The site on the target, a VRR-NUC domain-containing protein from Methylobacterium, posed a problem of mixed chemistry. Its strands, loops and helices placed greasy side chains beside polar and charged groups, so a binder had to cover the former without stranding the latter away from water. All structures and binding outcomes described here were computed predictions, and none was measured.

The target sequence was: MVASSAITEQRQRASLAKRRMRDAEGPIHRSVTQYLRRSLPAGWIVTHAANKPRSAQQGAREKAMGAMAGWPDLQILGPGPNGPSAWFMEIKAPGGKLSDAQREVTDRLVDAGFPVRVVRSVEDARKAISDWRLPSTDMLIRDTSGRAA

The starting design, a 90-residue minibinder, was: SELKKFKKLFKFQSPKFKKAAKDFDKAFKVLEKAVKKGANSPDALLKALKKAEKKGEVDVDFSYFKGSPKAKMQLLAMAMAAANIKANAD

Modelled complex:
């Protein structure tokens, strides 16, 4: 028995759209990562889910540890008011939505007290670290952000 | 290295994380072994850590875990961060 052509076409369309959004996220991810590393002070860490295996053995380990389904794309680590803290960003293309896995992990992180933000541009990332009151170069010149707007 | 920076951040900023950080490499090895055996969720990985602590294979302050899904998720988030730092350091 074969699926109807309408159902098959809709599945193909959804798969292609999902692939296009993943492809568009790469440049945004790179730009946001570069911005965060330039803007946050020494001693702060920006890392990301490990998606590039170096060997088959290492890739399997890193894929399971760093790329667990739904884990946020970017992680900022630094001092917080109650000790070391983490802030998370999900990188999405314009119009992109959280998957079910991303939503579940996000909910658990937020419940645990970790801020999570969906970021679609460098400007979104700038606003996120401003809203979170993270120390940054932009925070040292507060009136320039008002003028740049 | 970024991993040394991560461990220093733990040591200086939180007494609970300072204690946990001294066993962090052991905890990472426990998680790696659990993944090789098929663990693929936050709960499965946390269960592996708890089992390893009961066996004396890692010394983690599980009073930090007790009665708190929040604290469990916080430790897992820090372990994931360290794993990502290590994987990306090449």
């Amino acid at each position: 028995m074969v699926a109807s052509s309408a159902i098959t076409e809709q599945r193909q369309r959804a798969s292609l759209a999902k692939r296009r959004m993943r492809d568009a996220e790469g440049p945004i991810h790179r730009s946001v990562t570069q911005y965060l590393r330039r803007s946050l002070p020494a001693g702060w860490i920006v890392t990301h889910a490990a998606n590039k295996p170096r060997s088959a053995q290492q890739g399997a380990r890193e894929k399971a540890m760093g790329a667990m389904a739904g884990w946020p794309d970017l992680q900022i680590l630094g001092p917080g008011p109650n000790g070391p803290s983490a802030w998370f960003m999900e990188i999405k293309a314009p119009g992109g939505k959280l998957s079910d896995a991303q939503r579940e992990v996000t909910d658990r992180l937020v419940d645990a007290g970790f801020p999570v933000r969906v970021v679609r541009s460098v400007e979104d990332a700038r606003k996120a670290i401003s809203d979170w009151r993270l120390p940054s170069t932009d925070m040292l010149i507060r009136d320039t952000s008002g003028r740049a707007a | 290295s970024e991993l040394k920076k991560f461990k220093k951040l733990f040591k200086f900023q939180s007494p609970k994380f300072k204690k946990a950080a001294k066993d962090f490499d052991k905890a990472f090895k426990v998680l790696e072994k659990a993944v090789k055996k098929g663990a693929n969720s936050p709960d499965a990985l946390l269960k592996a850590l708890k089992k390893a602590e009961k066996k004396g294979e890692v010394d983690v302050d599980f009073s930090y875990f007790k009665g708190s899904p929040k604290a469990k998720m916080q430790l897992l988030a820090m372990a994931m961060a360290a794993a990502n730092i290590k994987a990306n350091a090449d």

This design was the initial baseline, the best design so far, on which each variant was built and against which it was judged. Swaps were always made in the binder, chiefly in helices 1 and 6, and the contact partners named belong to the target.

The first variant was S41D+K70E+M80F. Binder Ser41 had grazed target Met68, Lys70 had rested on Ala112, and Met80 had lain against Met65, Met68 and Trp71. In the presence of these swaps, predicted binding was greatly diminished. No reliable pose emerged. A rigid ring may have fitted poorly where methionine could bend, although the added acids could also have been responsible.

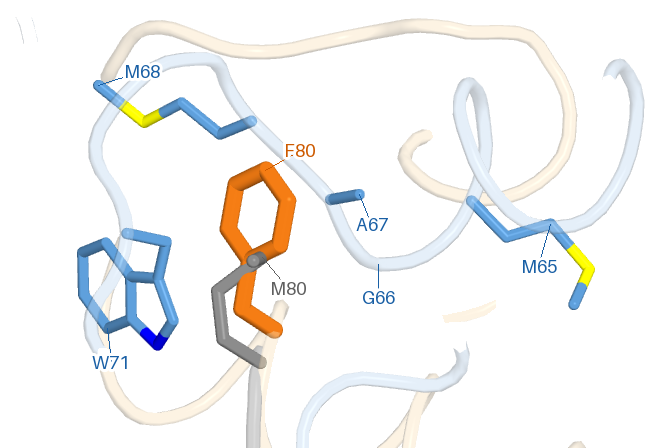
M80F near target Met65, Met68 and Trp71, with the old side chain gray, the new one orange and target residues blue. Dashes in these pictures mark polar contacts in a single prediction; a bond that most other predictions lack is treated as absent in the text.

In P42K+A77Q, the replaced proline had touched target Met68, and the alanine Trp71 and Phe114. Carrying this pair, the binder was severely impaired in predicted binding and could not be placed with confidence. Glutamine's amide plausibly suited the aromatic pocket poorly, but it was not tested alone.

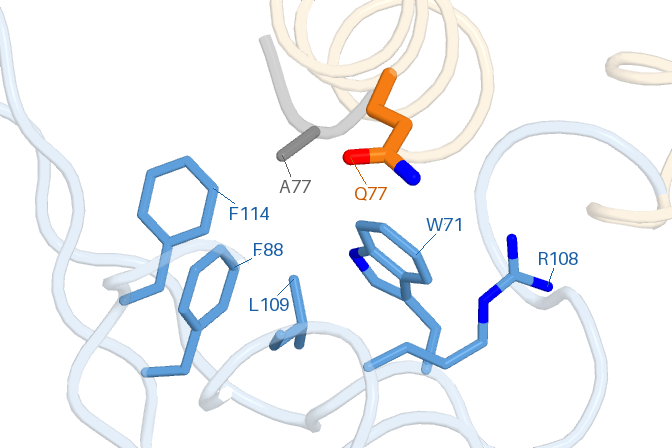
A77Q laid onto the earlier pose, among target Trp71, Phe88, Leu109 and Phe114.

Q13A+A87N+N88Y altered Gln13, which had met target Gly83 and Pro84; Ala87, which had brushed Ala50; and Asn88, which had hydrogen-bonded to Thr47 and His48. For predicted binding, the combination was harmful. The pose became uncertain, perhaps because tyrosine crowded the edge of the target strand.

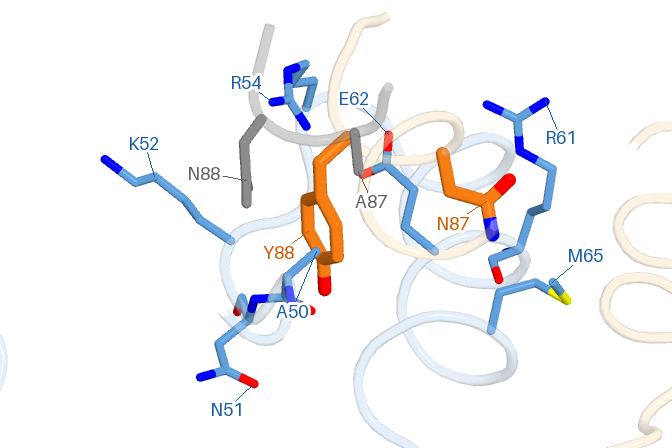
N88Y and A87N laid onto the earlier pose, near target Ala50, Arg54 and Arg61.

A single swap, N84G, then removed a side chain that had leaned on target His48. The predicted outcome was a steep decline, with no dependable pose. Glycine probably both left a gap and loosened helix 6.

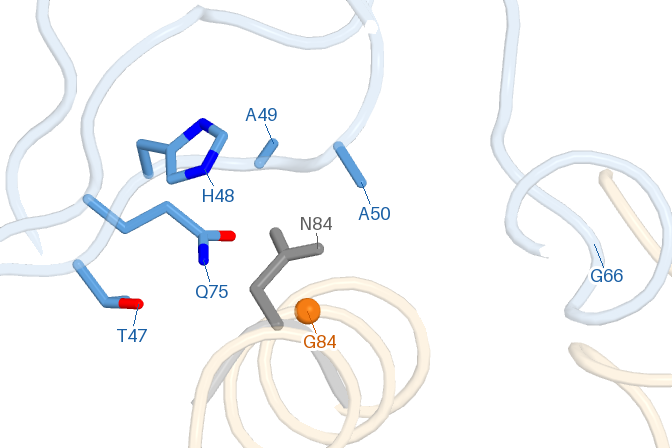
N84G beside target His48, Ala49 and Ala50.

N88M replaced the hydrogen-bonding partner of target Thr47 and His48. With methionine present, predicted binding appeared essentially unaffected, and the baseline stood. Met88 lay against Thr47, while binder Gln13 gained a hydrogen bond to the backbone of Gly80 and binder Met80 left Met65. Asparagine's bonds therefore seemed replaceable.

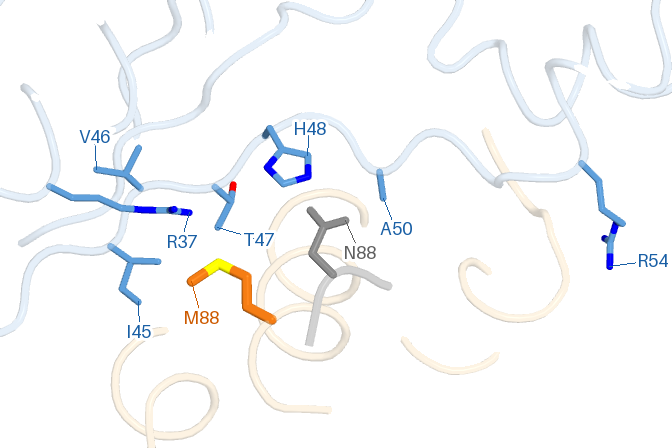
N88M near target Val46, Thr47 and His48.

Before K5S+L45V+K70T, binder Lys5 had covered target Gly43 and Ile45, Leu45 had skimmed Met68, and Lys70 had touched Ala112. Carrying all three swaps, the binder was impaired in predicted binding and had no convincing pose. Each side chain had been shortened, so lost reach was a possible cause.

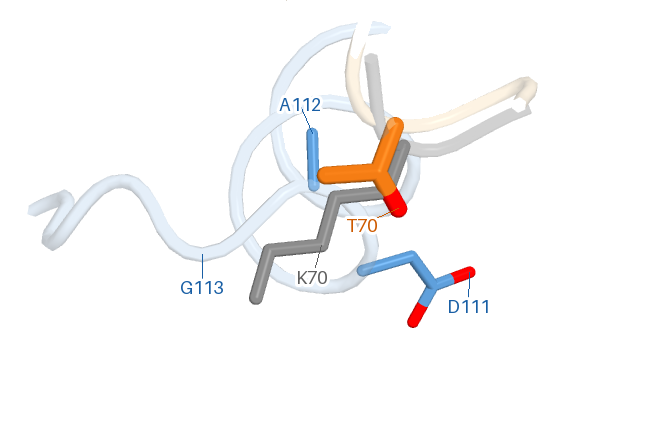
K70T near target Asp111, Ala112 and Gly113.

A77V enlarged the alanine that sat against target Trp71 and Phe114. For predicted binding, this was beneficial, and the variant became the baseline. Val77 kept both partners and reached Phe88, while binder Met78 gained Ser85 and Gln13 left Gly83. Two extra methyl groups apparently filled spare room among the rings without introducing polarity, as glutamine had.

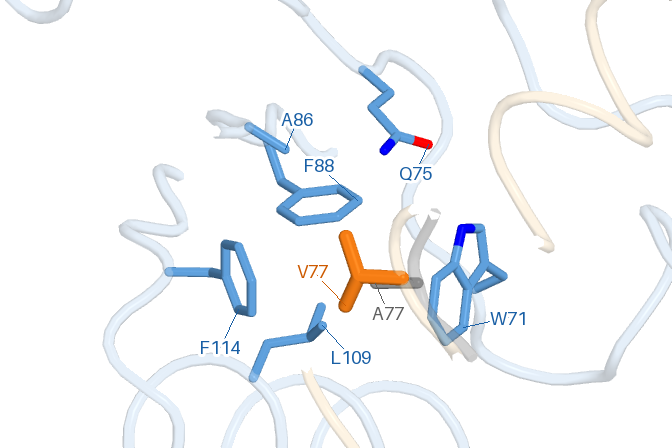
A77V among target Trp71, Phe88, Leu109 and Phe114.

The next change was F6M+I85T, where Phe6 had packed against target Ile45 and Leu77, and Ile85 against Ile45 and Thr47. The outcome was a large predicted decline, without a trustworthy pose. Together the swaps may have stripped too much nonpolar cover from Ile45.

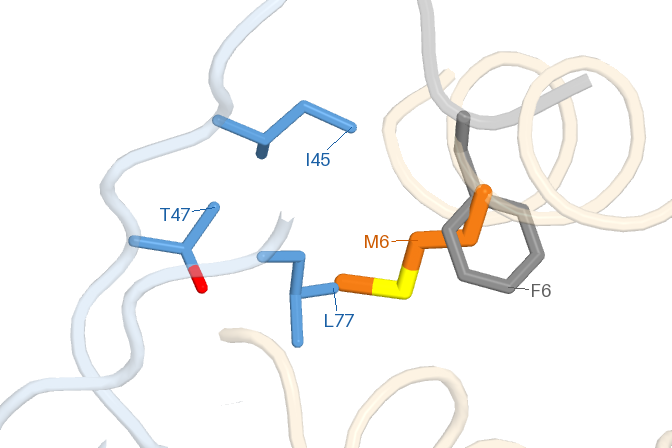
F6M near target Ile45, Thr47 and Leu77.

N40F+M80Y+N88L affected Asn40, at the fringe of target Met68 and Ala69; Met80, against Met65, Met68 and Trp71; and Asn88, bonded to Thr47 and His48. In their presence, predicted binding fell sharply and no pose was credible. An aromatic ring at position 80 had again accompanied a loss, suggesting a shape mismatch, though neither variant isolated it.

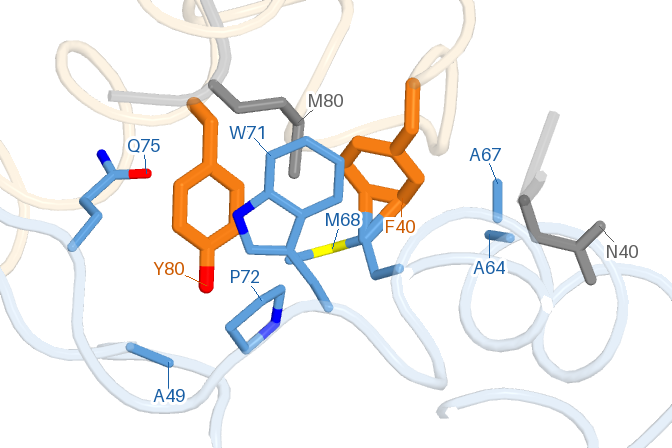
M80Y and N40F near target Ala67, Met68 and Trp71.

In E2I+F10R+K70N, Glu2 had only just reached target Ile45, Phe10 had rested on Pro84, and Lys70 by now touched Ala112 and formed a salt bridge with Asp111. The resulting binder was greatly impaired in predicted binding, with its placement unresolved. Losing the salt bridge or bringing charge to the proline's nonpolar ring might have explained this.

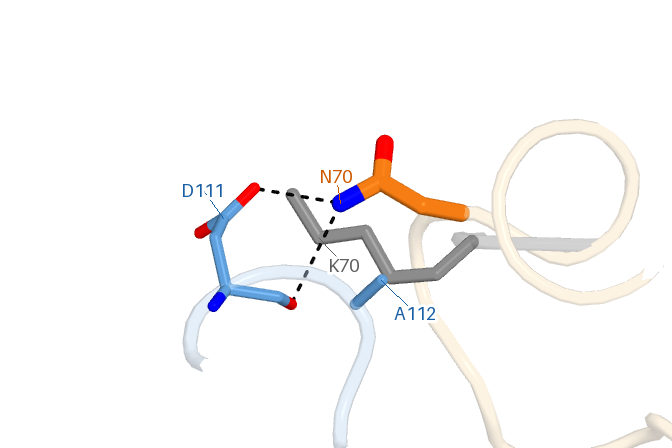
K70N beside target Asp111 and Ala112.

Q13T+Q74M exchanged two glutamines, the first by then lacking a steady partner and the second lying on target Phe114. The pair was beneficial for predicted binding and was carried forward. The pose shifted: Thr13 met Pro84, and Met74 spanned Pro84, Ser85 and Phe114. Binder Ser14 also reached Pro84, Asn40 met Met68, and Lys70 hydrogen-bonded to Ser85. Meanwhile, binder Val35 and Pro42 left Met65 and Met68, and Asp43 lost its salt bridge to Arg108. Methionine plausibly suited this greasy patch better than an amide, but neither swap could be credited alone.

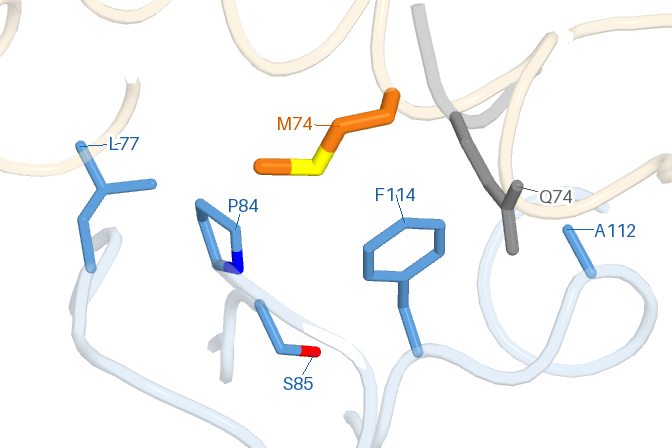
Q74M near target Pro84, Ser85 and Phe114.

A27V+P69K+A83V followed. Ala27 had no lasting contact, Pro69 lightly touched target Ala112, and Ala83 grazed Met65 and Gly66. The predicted outcome was an improvement, making this the baseline. Lys69 formed a salt bridge with Asp111 and lay on Ala112, Val83 packed against Met65, and Val27 stayed clear of the target. Binder Lys5 also bonded to the backbone of Trp44. Charge pairing and fuller packing may both have contributed.

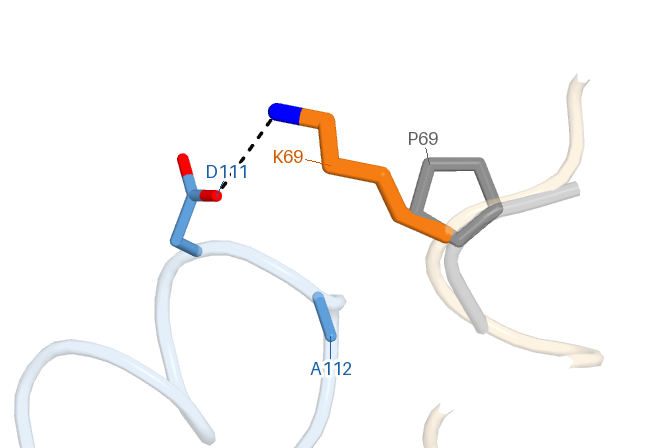
P69K beside target Asp111 and Ala112.

L9I reshaped a leucine that touched target Leu77, Gly78, Pro79 and Pro84. In its presence, predicted binding appeared about the same, and it was not retained. Ile9 traded both prolines for Ile45, while binder Asn84 gained a backbone hydrogen bond to Ala50 and Lys5 lost its bond to Trp44. These changes presumably balanced.

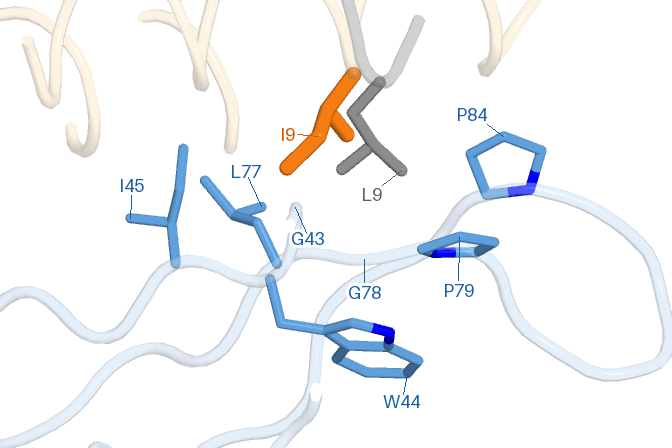
L9I among target Ile45, Leu77, Pro79 and Pro84.

L9P+F10W+A81T altered the same leucine, the phenylalanine on target Pro84, and an alanine on the margin of Gln75 and Leu77. Carrying them, the binder was much impaired in predicted binding. Trp10 met Leu77 and Pro84, and Thr81 touched Leu77 and bonded to Gln75. However, Pro9 reached only Gly43, and binder Lys5 lost Gly43, Trp44 and Ile45. Proline, unlike isoleucine, probably distorted helix 1.

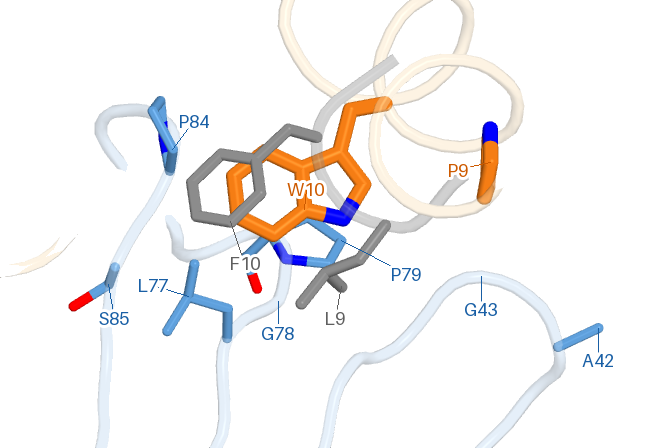
L9P and F10W, with the old binder laid onto the new pose, near target Gly43, Leu77 and Pro84.

F10L+V77T+A81I revisited Phe10 and Ala81, along with Val77, which touched target Trp71, Phe88 and Phe114 and made a backbone hydrogen bond to Gln75. For predicted binding, the set was very harmful. Leu10 lost Pro84, and Thr77 kept only Trp71 and Phe88. Ile81 and binder Asn84 engaged Gln75, but binder Leu9, Ser14 and Asn40 each lost a contact. Threonine is close to valine in shape, so its hydroxyl may have been unwelcome in the pocket, though the other swaps confounded this reading.

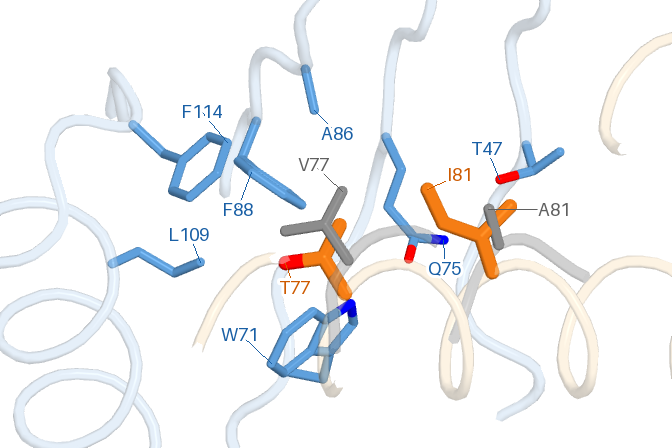
V77T and A81I near target Trp71, Gln75, Phe88 and Phe114.

E2Q neutralized a glutamate that scarcely reached target Ile45. The predicted outcome was no appreciable change, and the baseline remained. Gln2 only brushed Arg37, Ile45 and Val46, and binder Lys5 lost its bond to Trp44. Charge at this peripheral position seemed to matter little.

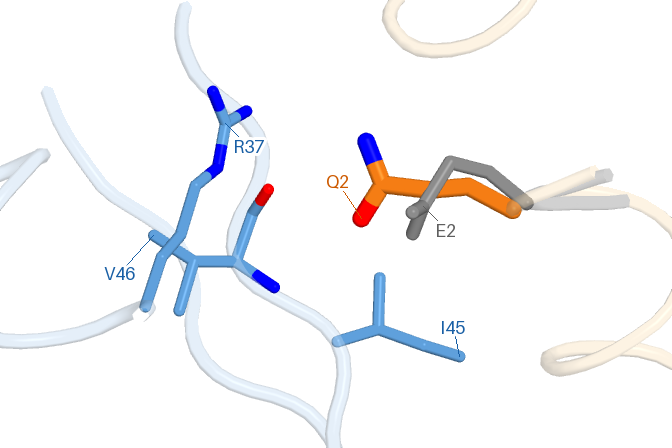
E2Q near target Arg37, Ile45 and Val46.

T13Q+S63D+A82L restored glutamine where threonine had touched target Pro84, and changed two residues without stable target contacts. In their presence, predicted binding was enhanced, and the variant became the baseline. Gln13 kept Pro84, while Asp63 and Leu82 remained off the interface. Binder Asn84 bonded to the backbone of Ala50, but Lys5 lost its bond to Trp44, Phe6 left Ile45, and Asn40 left Met68. The contacts did not explain the gain.

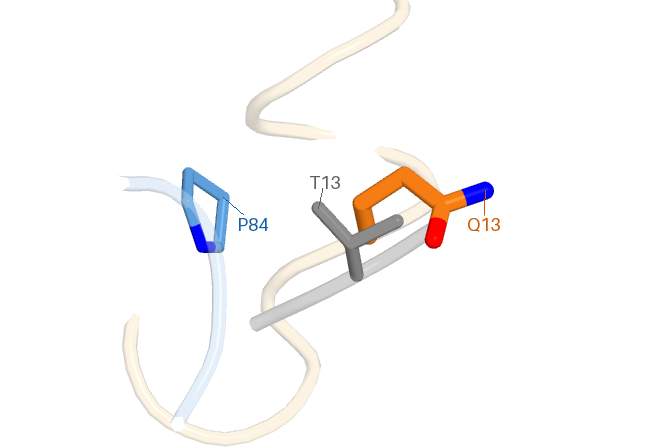
T13Q beside target Pro84.

This was the best design overall, carrying A27V+S63D+P69K+Q74M+A77V+A82L+A83V. It had a confidently modelled interface and was predicted to bind far better than the start.

Its sequence was: SELKKFKKLFKFQSPKFKKAAKDFDKVFKVLEKAVKKGANSPDALLKALKKAEKKGEVDVDFDYFKGSKKAKMMLLVMAMALVNIKANAD

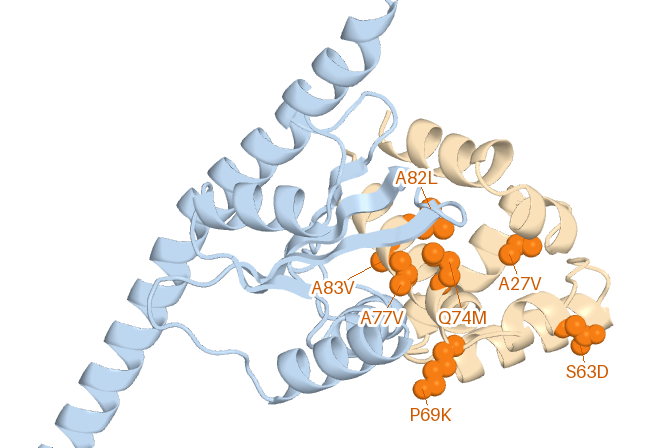
The whole final complex, with the target pale blue, the binder pale orange and side chains differing from the start as orange spheres.

The predictions favored a binder whose helix 6 laid nonpolar side chains across target Trp71, Phe88 and Phe114. Valine at binder position 77 was the only gain traced to a single swap, and it was flanked by flexible methionines at 73, 74 and 80. Helix 1 covered target Leu77 and Pro84 with phenylalanines at 6 and 10 and leucine or isoleucine at 9. Polar partners lay at the edges, with Lys69 pairing with target Asp111, Lys70 bonding to Ser85, and Asn84 meeting His48 and the Ala50 backbone. Position 88 accepted asparagine or methionine, and position 2 glutamate or glutamine.

Glycine at 84 was clearly disfavored by the predictions. On the weaker evidence of combined swaps, they also argued against polar residues at 77, aromatic rings at 80, proline at 9, reduced nonpolar bulk at 6 and 85, and replacement of Phe10 or Lys70.